# Antibody Fv designs against a bacterial DUF1810 domain-containing protein

Target sequence: MRSDGFDLERFVSAQADSYQRVLAELTGGKKQSHWMWYIFPQIAGLGRSDMAQRYAIQSLAEAVAYRQHPILGPRLLTCCGLVVAVEGKTALEILGSGIDVQKFQSSMTLFALTADGESVFSAALDNYFAGEADTQTLVLLRK

Starting Fv, with each chain numbered sequentially: VH: EVKLVESGGDLVKPGGSLKLSCAASGFTFKKSAMSWVRQTPDKRLEWVATIDRDGSSTYYPDSVKGRFTISRDNAKNTLYLQIDSLKSEDTAIYFCARLQLTSILAYWGQGTSVTVSS VL: DIVMTQSPATLSVTPGDRVSLSCRASQTVSVYLHWYQQKSHESPRLLIKFINILSSGIPSRFSGSGSGSDFTLSINSVEPEDVGVYYCQNSKNNHYTFGGGTKLEIK

Folding the sequences together gives this model.
Amino acid sequence: MRSDGFDLERFVSAQADSYQRVLAELTGGKKQSHWMWYIFPQIAGLGRSDMAQRYAIQSLAEAVAYRQHPILGPRLLTCCGLVVAVEGKTALEILGSGIDVQKFQSSMTLFALTADGESVFSAALDNYFAGEADTQTLVLLRK
Amino acid sequence: EVKLVESGGDLVKPGGSLKLSCAASGFTFKKSAMSWVRQTPDKRLEWVATIDRDGSSTYYPDSVKGRFTISRDNAKNTLYLQIDSLKSEDTAIYFCARLQLTSILAYWGQGTSVTVSS
Amino acid sequence: DIVMTQSPATLSVTPGDRVSLSCRASQTVSVYLHWYQQKSHESPRLLIKFINILSSGIPSRFSGSGSGSDFTLSINSVEPEDVGVYYCQNSKNNHYTFGGGTKLEIK
């Protein structure tokens, strides 16, 4: 696979000054600042804002490359694991808005499809969405 | 490693009853939906039951509704299928399967054989 | 219940052949169409999920296509290890119906 077709550095750059804050907020069980676009990326075609378009994942191949990235992959696993580890809260209580809950489901659907088997992404879908994938993400992955 | 081991298949007479078990390991059983799928002697696959993670919802095709009961014991990591009023058409290999994304049967056991014969 | 119809029932091929297996649903199943492979004396194995996404470890000679109610599994160069039965399965509305299968065999 050629990695030169993906600008994954945009995510590394966006996270450079914010990642420790993201960890602190998720460890505390509550998102408090604005970082969904580049911490839990979603498939292109769901958001229309400049941020949504800049940090959209264009294909399953890009999601696989993101997952395999030596910085971004481990960070995604860690952040998703922190959300799954929160006890006694709904996704809405953790993430703060219905829009962010929808973004989270979309992101977990996308990354659950990057590999078969047990994953923290499928665990997040089980915990917060009754195991249901985001249909719109599935439709957009066909293009 | 996900592992699913079915047991309880037997030779039974029409009208009888049978309870199948599936022992699960290698994943968080209590957070996973589970299904039973059977394969008849002509090699057709037929889904026969699904249960959600806490047992609050169950689903069946019309062909077995009222005779088949899926259940689970999350403390023992075990899935069950109770089959009542057995018919010759119930002769099959019964597979336990883990359902992911409410869509895909990603992990299957080896199956247990049920034969209904007079 | 949605009826899944597969054709042909049996497909006899020579290694290297390109083949296509058809699956049709009695009504639209959207993206909720999956393919399984079952080799002799084995349990079924997930091959393709959600129309066209290969399961891990499945060779790239396999592909899926289609939309709505009309779907195709393709093998672009059949190998002897591909012998087995191929099933499509819908998952719409918490019902998980299978097609009747297509048996792939080597001449």
């Amino acid at each position: 696979m050629r990695s030169d077709g993906f600008d994954l550095e945009r995510f590394v750059s966006a996270q450079a000054d914010s990642y420790q804050r993201v960890l602190a907020e998720l460890t505390g069980g509550k998102k408090q600042s604005h970082w969904m676009w580049y911490i839990f990326p979603q498939i292109a075609g769901l958001g229309r804002s400049d941020m949504a378009q800049r940090y959209a994942i264009q294909s399953l191949a890009e999601a696989v490359a993101y997952r395999q990235h030596p910085i971004l992959g481990p960070r995604l696993l860690t952040c998703c694991g922190l959300v799954v580890a929160v006890e006694g809260k709904t996704a809405l209580e953790i993430l703060g808005s219905g829009i962010d809950v929808q973004k989270f489901q979309s992101s977990m659907t996308l990354f659950a499809l990057t590999a078969d088997g047990e994953s923290v992404f499928s665990a997040a879908l089980d915990n917060y969405f009754a195991g249901e994938a985001d249909t719109q993400t599935l439709v957009l992955l066909r293009k | 490693e996900v592992k699913l081991v079915e047991s309880g298949g037997d030779l039974v007479k029409p009208g009888g009853s049978l309870k199948l078990s599936c022992a699960a390991s290698g994943f968080t059983f209590k957070k996973s939906a589970m299904s039973w799928v059977r394969q008849t002697p002509d090699k057709r696959l037929e889904w026969v039951a699904t249960i959600d993670r806490d047992g609050s919802s169950t689903y069946y095709p019309d062909s077995v509704k009222g005779r088949f009961t899926i259940s689970r014991d999350n403390a023992k990591n075990t899935l069950y299928l109770q089959i009542d009023s057995l018919k010759s058409e119930d002769t099959a290999i019964y597979f336990c399967a883990r359902l992911q994304l409410t869509s895909i049967l990603a992990y299957w056991g080896q199956g247990t054989s049920v034969t209904v014969s007079s | 219940d949605i009826v899944m119809t597969q054709s042909p029932a049996t497909l006899s091929v020579t290694p290297g052949d390109r083949v296509s297996l058809s699956c049709r649903a009695s009504q639209t199943v959207s993206v909720y169409l999956h393919w399984y492979q079952q080799k002799s004396h084995e349990s079924p194995r997930l091959l393709i999920k959600f129309i066209n996404i290969l399961s891990s470890g499945i060779p790239s000679r396999f592909s899926g296509s289609g939309s709505g109610s009309d779907f195709t599994l393709s093998i672009n160069s059949v190998e002897p290890e591909d012998v087995g039965v191929y099933y499509c399965q819908n998952s719409k509305n918490n019902h998980y119906t299978f097609g009747g299968g297509t048996k792939l065999e080597i001449k």

All structures here are computed, as is every judgement of whether an edit strengthens, weakens or maintains binding; nothing is measured.

## 1. Light S56->T

Light S56->T is predicted to be harmless. In CDR-L2, the serine lies against target loop residue D116 and forms hydrogen bonds involving both its own backbone and the target's. Threonine keeps these and adds a hydrogen bond to the D116 side chain, with no evident benefit. The starting design remains the running best.

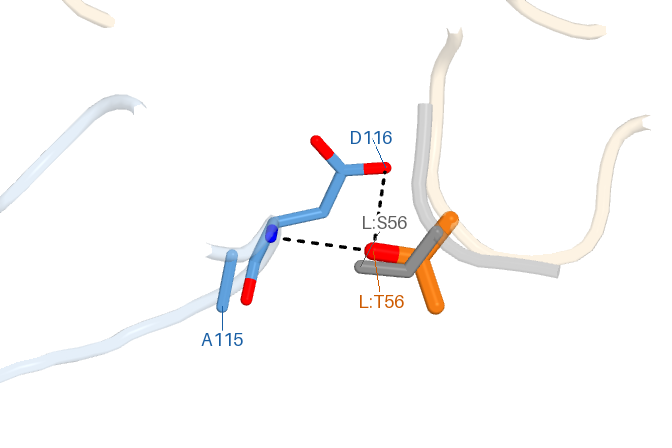
Light S56->T beside target A115 and D116, with the old side chain in gray, the new one in orange and target residues in blue. Throughout, dashed lines are the polar contacts of just the one model drawn; the discussion ignores those that don't recur across predictions.

## 2. Light V31->I

With light V31->I, predicted affinity decreases sharply. The CDR-L1 valine rests against L138, V139 and R142 on a target helix. Isoleucine reaches the same residues, but neighbouring light Y32 loses its packing against target T135. The extra carbon may crowd a close fit and shift the tyrosine. Valine stays.

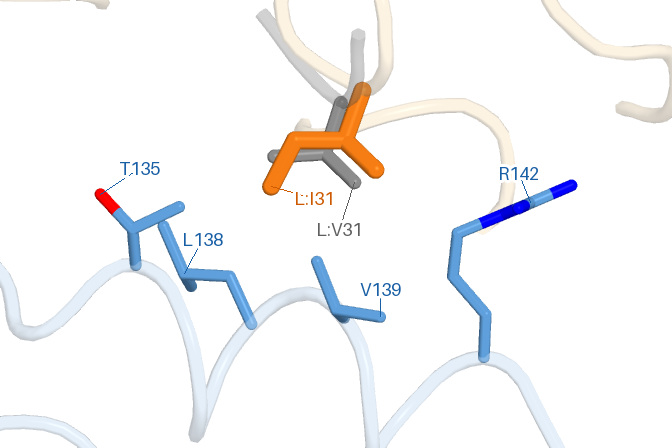
Light V31->I with target T135, L138, V139 and R142.

## 3. Heavy G26->H

Heavy G26->H leaves predicted affinity about where it was. Neither glycine nor histidine makes a lasting target contact from this CDR-H1 position. Elsewhere, the backbone of heavy T28 gains a hydrogen bond to target E118, and heavy R98 settles against the same glutamate. These indirect changes bring no net gain, and the edit is dropped.

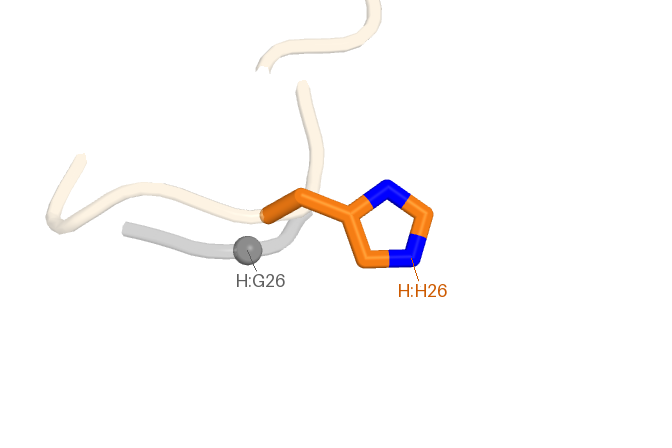
Heavy G26->H, with no target residue near enough to be drawn.

## 4. Light V31->G/Y32->V

The mutant light V31->G/Y32->V is a far poorer predicted binder. In the running best, these CDR-L1 residues together cover target T135, L138, V139 and R142, with the tyrosine hydrogen bonding to T135. The mutant cannot be placed reliably on the target, so its contacts are unknown. Removing so much side chain probably strips away an anchor on the helix, though the loss cannot be divided between the two edits. Neither is kept.

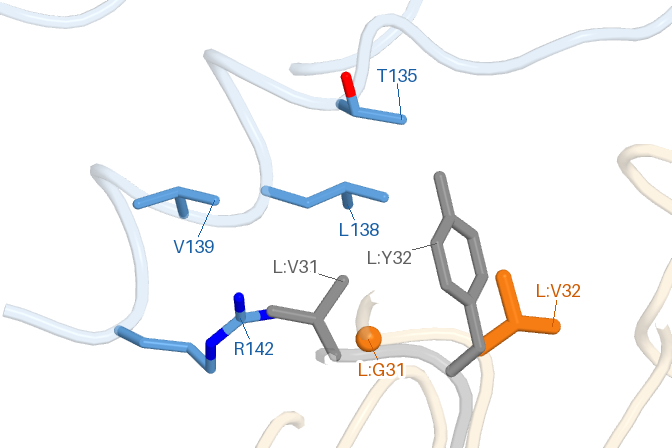
Light V31->G/Y32->V with target T135, L138, V139 and R142.

## 5. Light S55->T

Light S55->T makes no appreciable difference to the prediction. The CDR-L2 serine hydrogen bonds to target D116, whereas threonine only grazes it. That the bond can go at no clear cost suggests it contributes little. The running best is still the starting design.

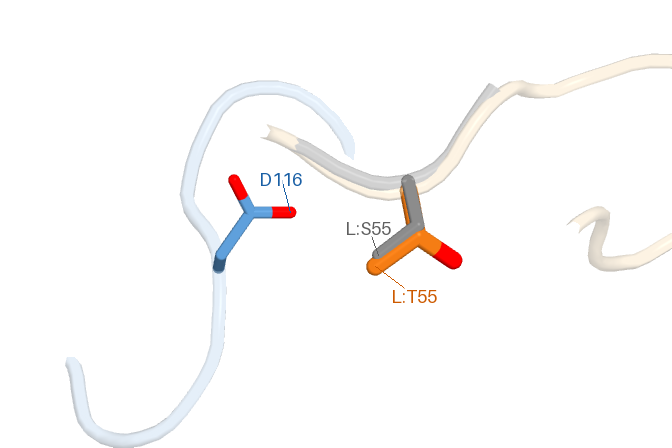
Light S55->T next to target D116.

## 6. Heavy A33->W/A106->Y

Heavy A33->W/A106->Y comes out ahead in the prediction. Neither alanine has a steady contact with the target. In CDR-H1, the tryptophan hydrogen bonds to the backbone of target A130, while in CDR-H3 the tyrosine lies against target D116 and G117. Heavy Q100 also gains a hydrogen bond to the G117 backbone, and light S56 gains one to D116.

Large aromatic side chains plausibly bridge gaps that alanine leaves open, and a glycine on the target lets a ring approach closely. This mutant alone cannot show which edit matters more. Both enter the new running best.

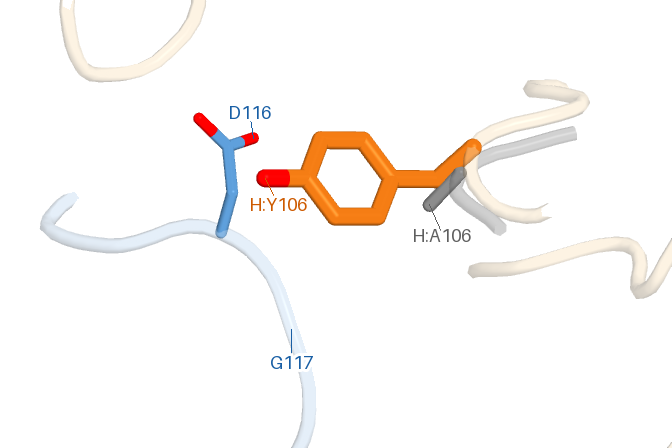
Heavy A106->Y with target D116 and G117.

## 7. Light F50->L

Predicted affinity decreases with light F50->L. The CDR-L2 phenylalanine touches the helical target leucines L113 and L138, and so does its replacement, although a flat ring may fill the space between them better.

The heavy chain's contacts also shift. Heavy W33, R53 and Q100 lose their hydrogen bonds to the target backbone at A130, D126 and G117, respectively. Instead, W33 and R53 engage the D126 side chain, and heavy S32 bonds to target E118. The smaller residue may therefore alter how the whole Fv sits. Phenylalanine is retained.

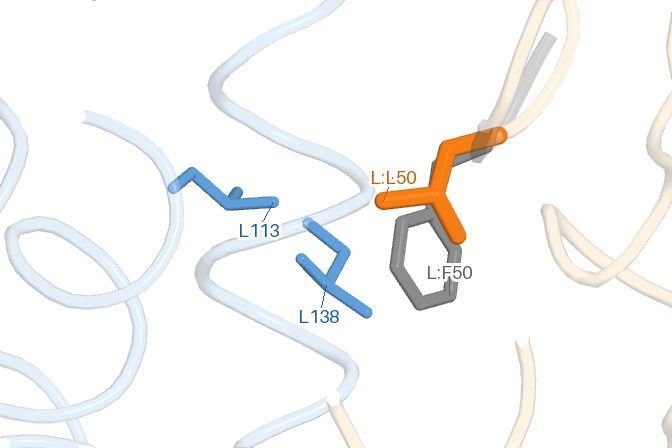
Light F50->L with target L113 and L138.

## 8. Heavy T102->R / light S55->N

The pair heavy T102->R / light S55->N comes out level in the prediction. In CDR-H3, the threonine contacts target loop residues G131 and E132. Arginine preserves those contacts, adding a salt bridge to E132 and a hydrogen bond between its backbone and that of G131. Light N55, meanwhile, gives up serine's hydrogen bond and scarcely reaches target D116. Heavy F27 gains contact with target E118, and heavy Y106 bonds to the G117 backbone.

The edits could offset each other, or the salt bridge may be worth little once the cost of shedding water is paid. Neither is carried forward.

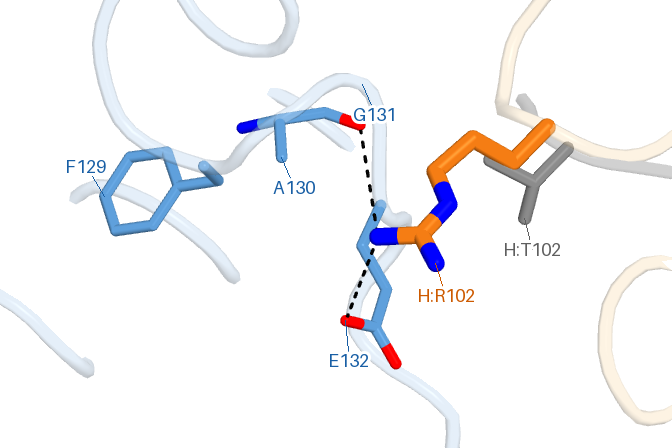
Heavy T102->R with target F129, A130, G131 and E132.

## 9. Heavy R98->Y

Heavy R98->Y is about as good a predicted binder as the running best. At the base of CDR-H3, the arginine forms salt bridges with target E118 and D126; tyrosine trades them for contact with target G117. Heavy T28 picks up hydrogen bonds to E118, and heavy R53 bonds to target N127. Lost are the bond from heavy W33 to target A130, the contact of heavy T102 with target E132, and the salt bridge from light K49 to target D116.

The arginine's charge thus seems dispensable, perhaps because other contacts compensate. With nothing gained, R98 stays.

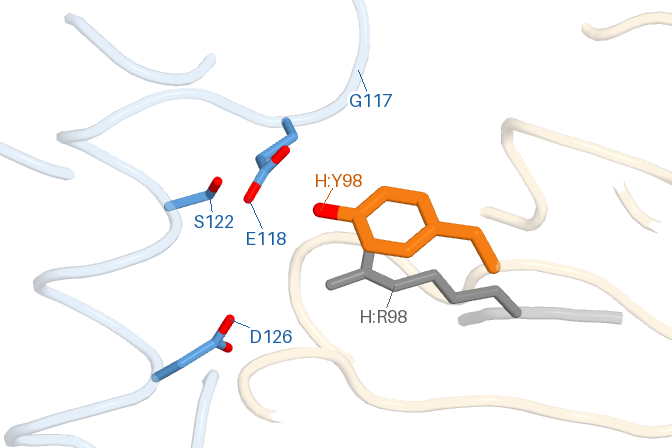
Heavy R98->Y with target G117, E118, S122 and D126.

## 10. Light V31->S

Light V31->S is predicted to be harmful. Valine sits against target L138 and V139, but the smaller, polar serine makes only marginal contact with these and R142. Light Y32 again loses its packing against target T135. Since both isoleucine and serine fall behind, the site appears to need a nonpolar side chain of just valine's size, possibly to help position the tyrosine. The edit is discarded.

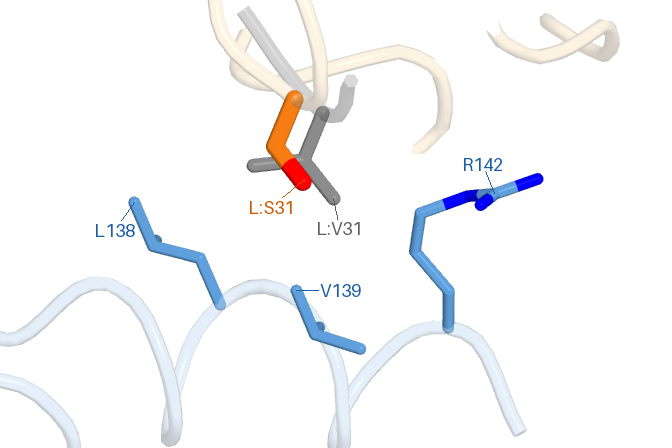
Light V31->S with target L138, V139 and R142.

## 11. Heavy Y106->F / light F50->Y

Together, heavy Y106->F / light F50->Y are predicted to be harmless. One ring loses a hydroxyl and the other gains one, and both keep their partners: target D116 and G117 for heavy 106, target L113 and L138 for light 50. Unless opposing effects cancel, the ring matters more than the hydroxyl at each site. The running best is unchanged.

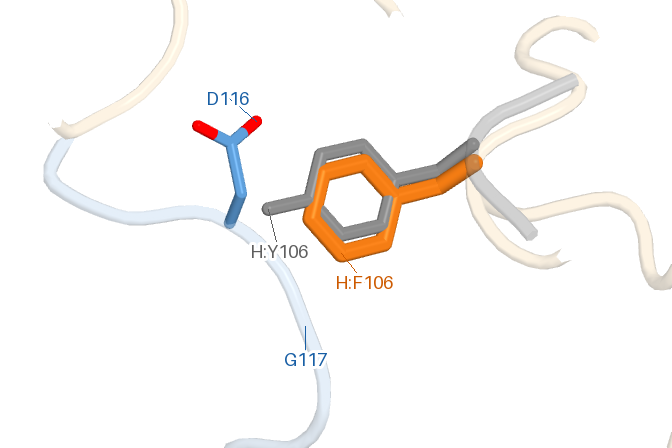
Heavy Y106->F with target D116 and G117.

## 12. Light K49->T

Light K49->T comes out behind in the prediction. This framework lysine, just before CDR-L2, lays its long side chain against target L113 and forms a salt bridge with target D116. Threonine hardly reaches L113 and has no charge to offer D116, and light Y32 also loses contact with target L138. Reach and charge disappear together, so either could explain the decline. Lysine is kept.

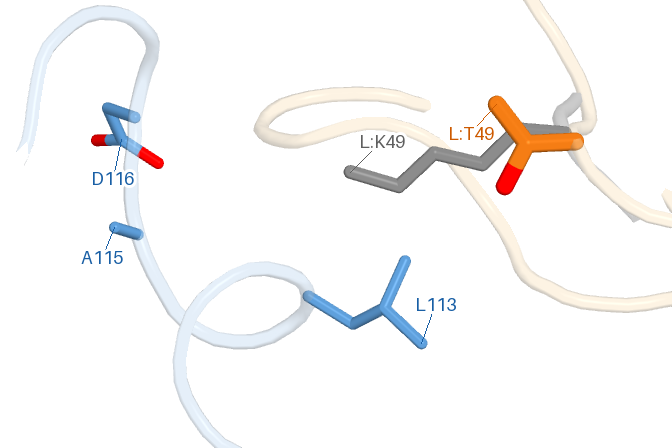
Light K49->T with target L113, A115 and D116.

## 13. Light S55->L

Predicted affinity increases with light S55->L. Leucine replaces serine's hydrogen bond to target D116 with nonpolar contact against the same residue. The gain comes even though light K49 loses its salt bridge to D116, light S56 loses its packing there, and heavy W33 loses its bond to the target A130 backbone.

Threonine and asparagine barely reach D116, so leucine may succeed by covering more of the loop's surface. The result also hints that light K49 matters more for its length than for that salt bridge. This mutant becomes the running best.

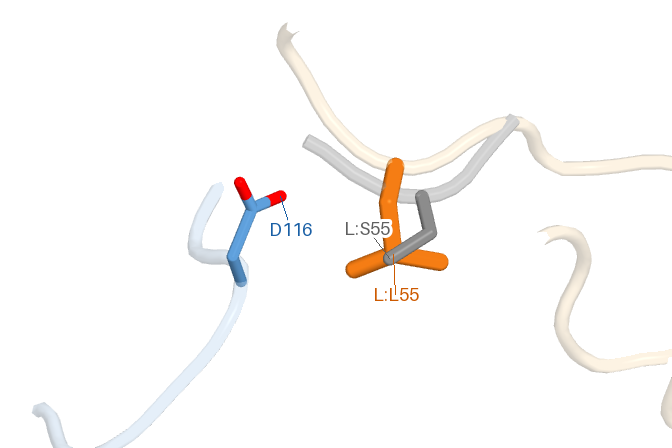
Light S55->L next to target D116.

## 14. Heavy Q100->I

Heavy Q100->I is a better predicted binder. The CDR-H3 glutamine touches target G117 and hydrogen bonds to its backbone. Isoleucine cannot make that bond, but its contact spans G117 and E118, and heavy R98 now lies against E118 too. Even an acidic loop offers nonpolar surface along its backbone and side-chain carbons, and covering it seems to be worth more here than the hydrogen bond. The edit joins the running best.

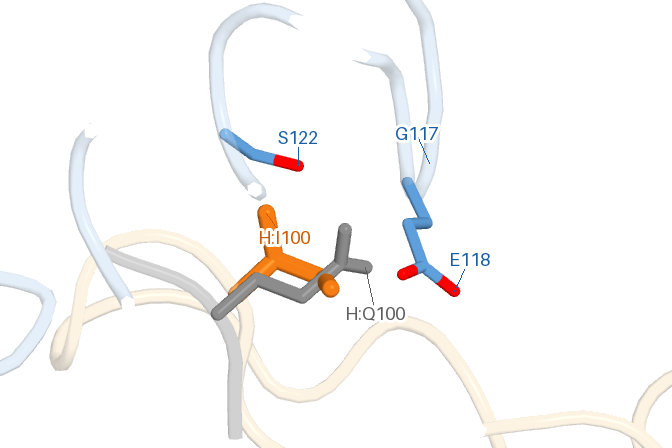
Heavy Q100->I with target G117, E118 and S122.

## 15. Heavy Y106->A

Predicted affinity decreases when heavy Y106->A restores the original residue. Tyrosine covers target D116 and G117, while alanine only brushes D116. Heavy I100 also loses its contacts with target G117 and E118, suggesting that the ring helps hold CDR-H3 against the loop. This reversal shows that Y106 contributes in its own right in this background, whereas heavy W33 is never tested alone. Tyrosine stays.

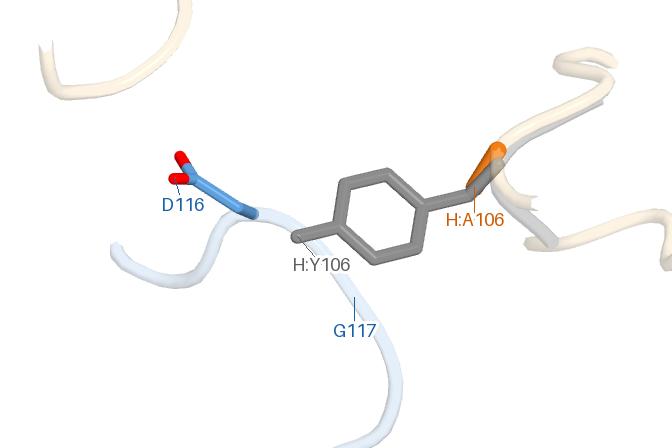
Heavy Y106->A with target D116 and G117.

## The best design and what the target wants

The best design is mutant 14, which carries heavy A33->W/Q100->I/A106->Y and light S55->L. It is a far better predicted binder than the starting Fv, and its interface is modelled with confidence.

Final sequences: VH: EVKLVESGGDLVKPGGSLKLSCAASGFTFKKSWMSWVRQTPDKRLEWVATIDRDGSSTYYPDSVKGRFTISRDNAKNTLYLQIDSLKSEDTAIYFCARLILTSILYYWGQGTSVTVSS VL: DIVMTQSPATLSVTPGDRVSLSCRASQTVSVYLHWYQQKSHESPRLLIKFINILLSGIPSRFSGSGSGSDFTLSINSVEPEDVGVYYCQNSKNNHYTFGGGTKLEIK

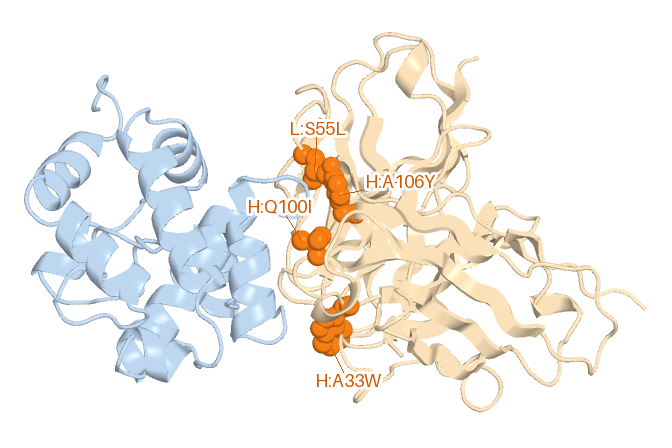
The whole final complex, with the target in pale blue, the binder in pale orange and the side chains that differ from the start as orange spheres.

On the target's helices, the predictions favor keeping the light chain's close fit. That means valine at light 31 against target L138 and V139, with light Y32 beside it on T135 and L138. It also means an aromatic ring at light 50 against target L113 and L138, and the long lysine at light 49, which in the final model bonds to the target backbone at L113 and A115. Light I51, I53 and G66 extend this surface to target R142 and L60 but are untested.

On the target loop from D116 to E118, the predictions favor nonpolar coverage: leucine at light 55, isoleucine at heavy 100 and an aromatic ring at heavy 106, with heavy Y107 alongside. Heavy K31, W33 and R53 add hydrogen bonds to target N127, A130 and D126, respectively, though their individual worth is unknown.

The changes to avoid, on these predictions, are resizing light 31, shrinking light 31 and 32 together, shortening light 49, and removing the ring at light 50 or heavy 106. Extra polar contacts at light 56 or heavy 102 bring no evident gain in the mutants tried, and the salt bridges of heavy R98 appear replaceable. Despite the acidic surface, the predictions favor a close fit over additional charge pairing.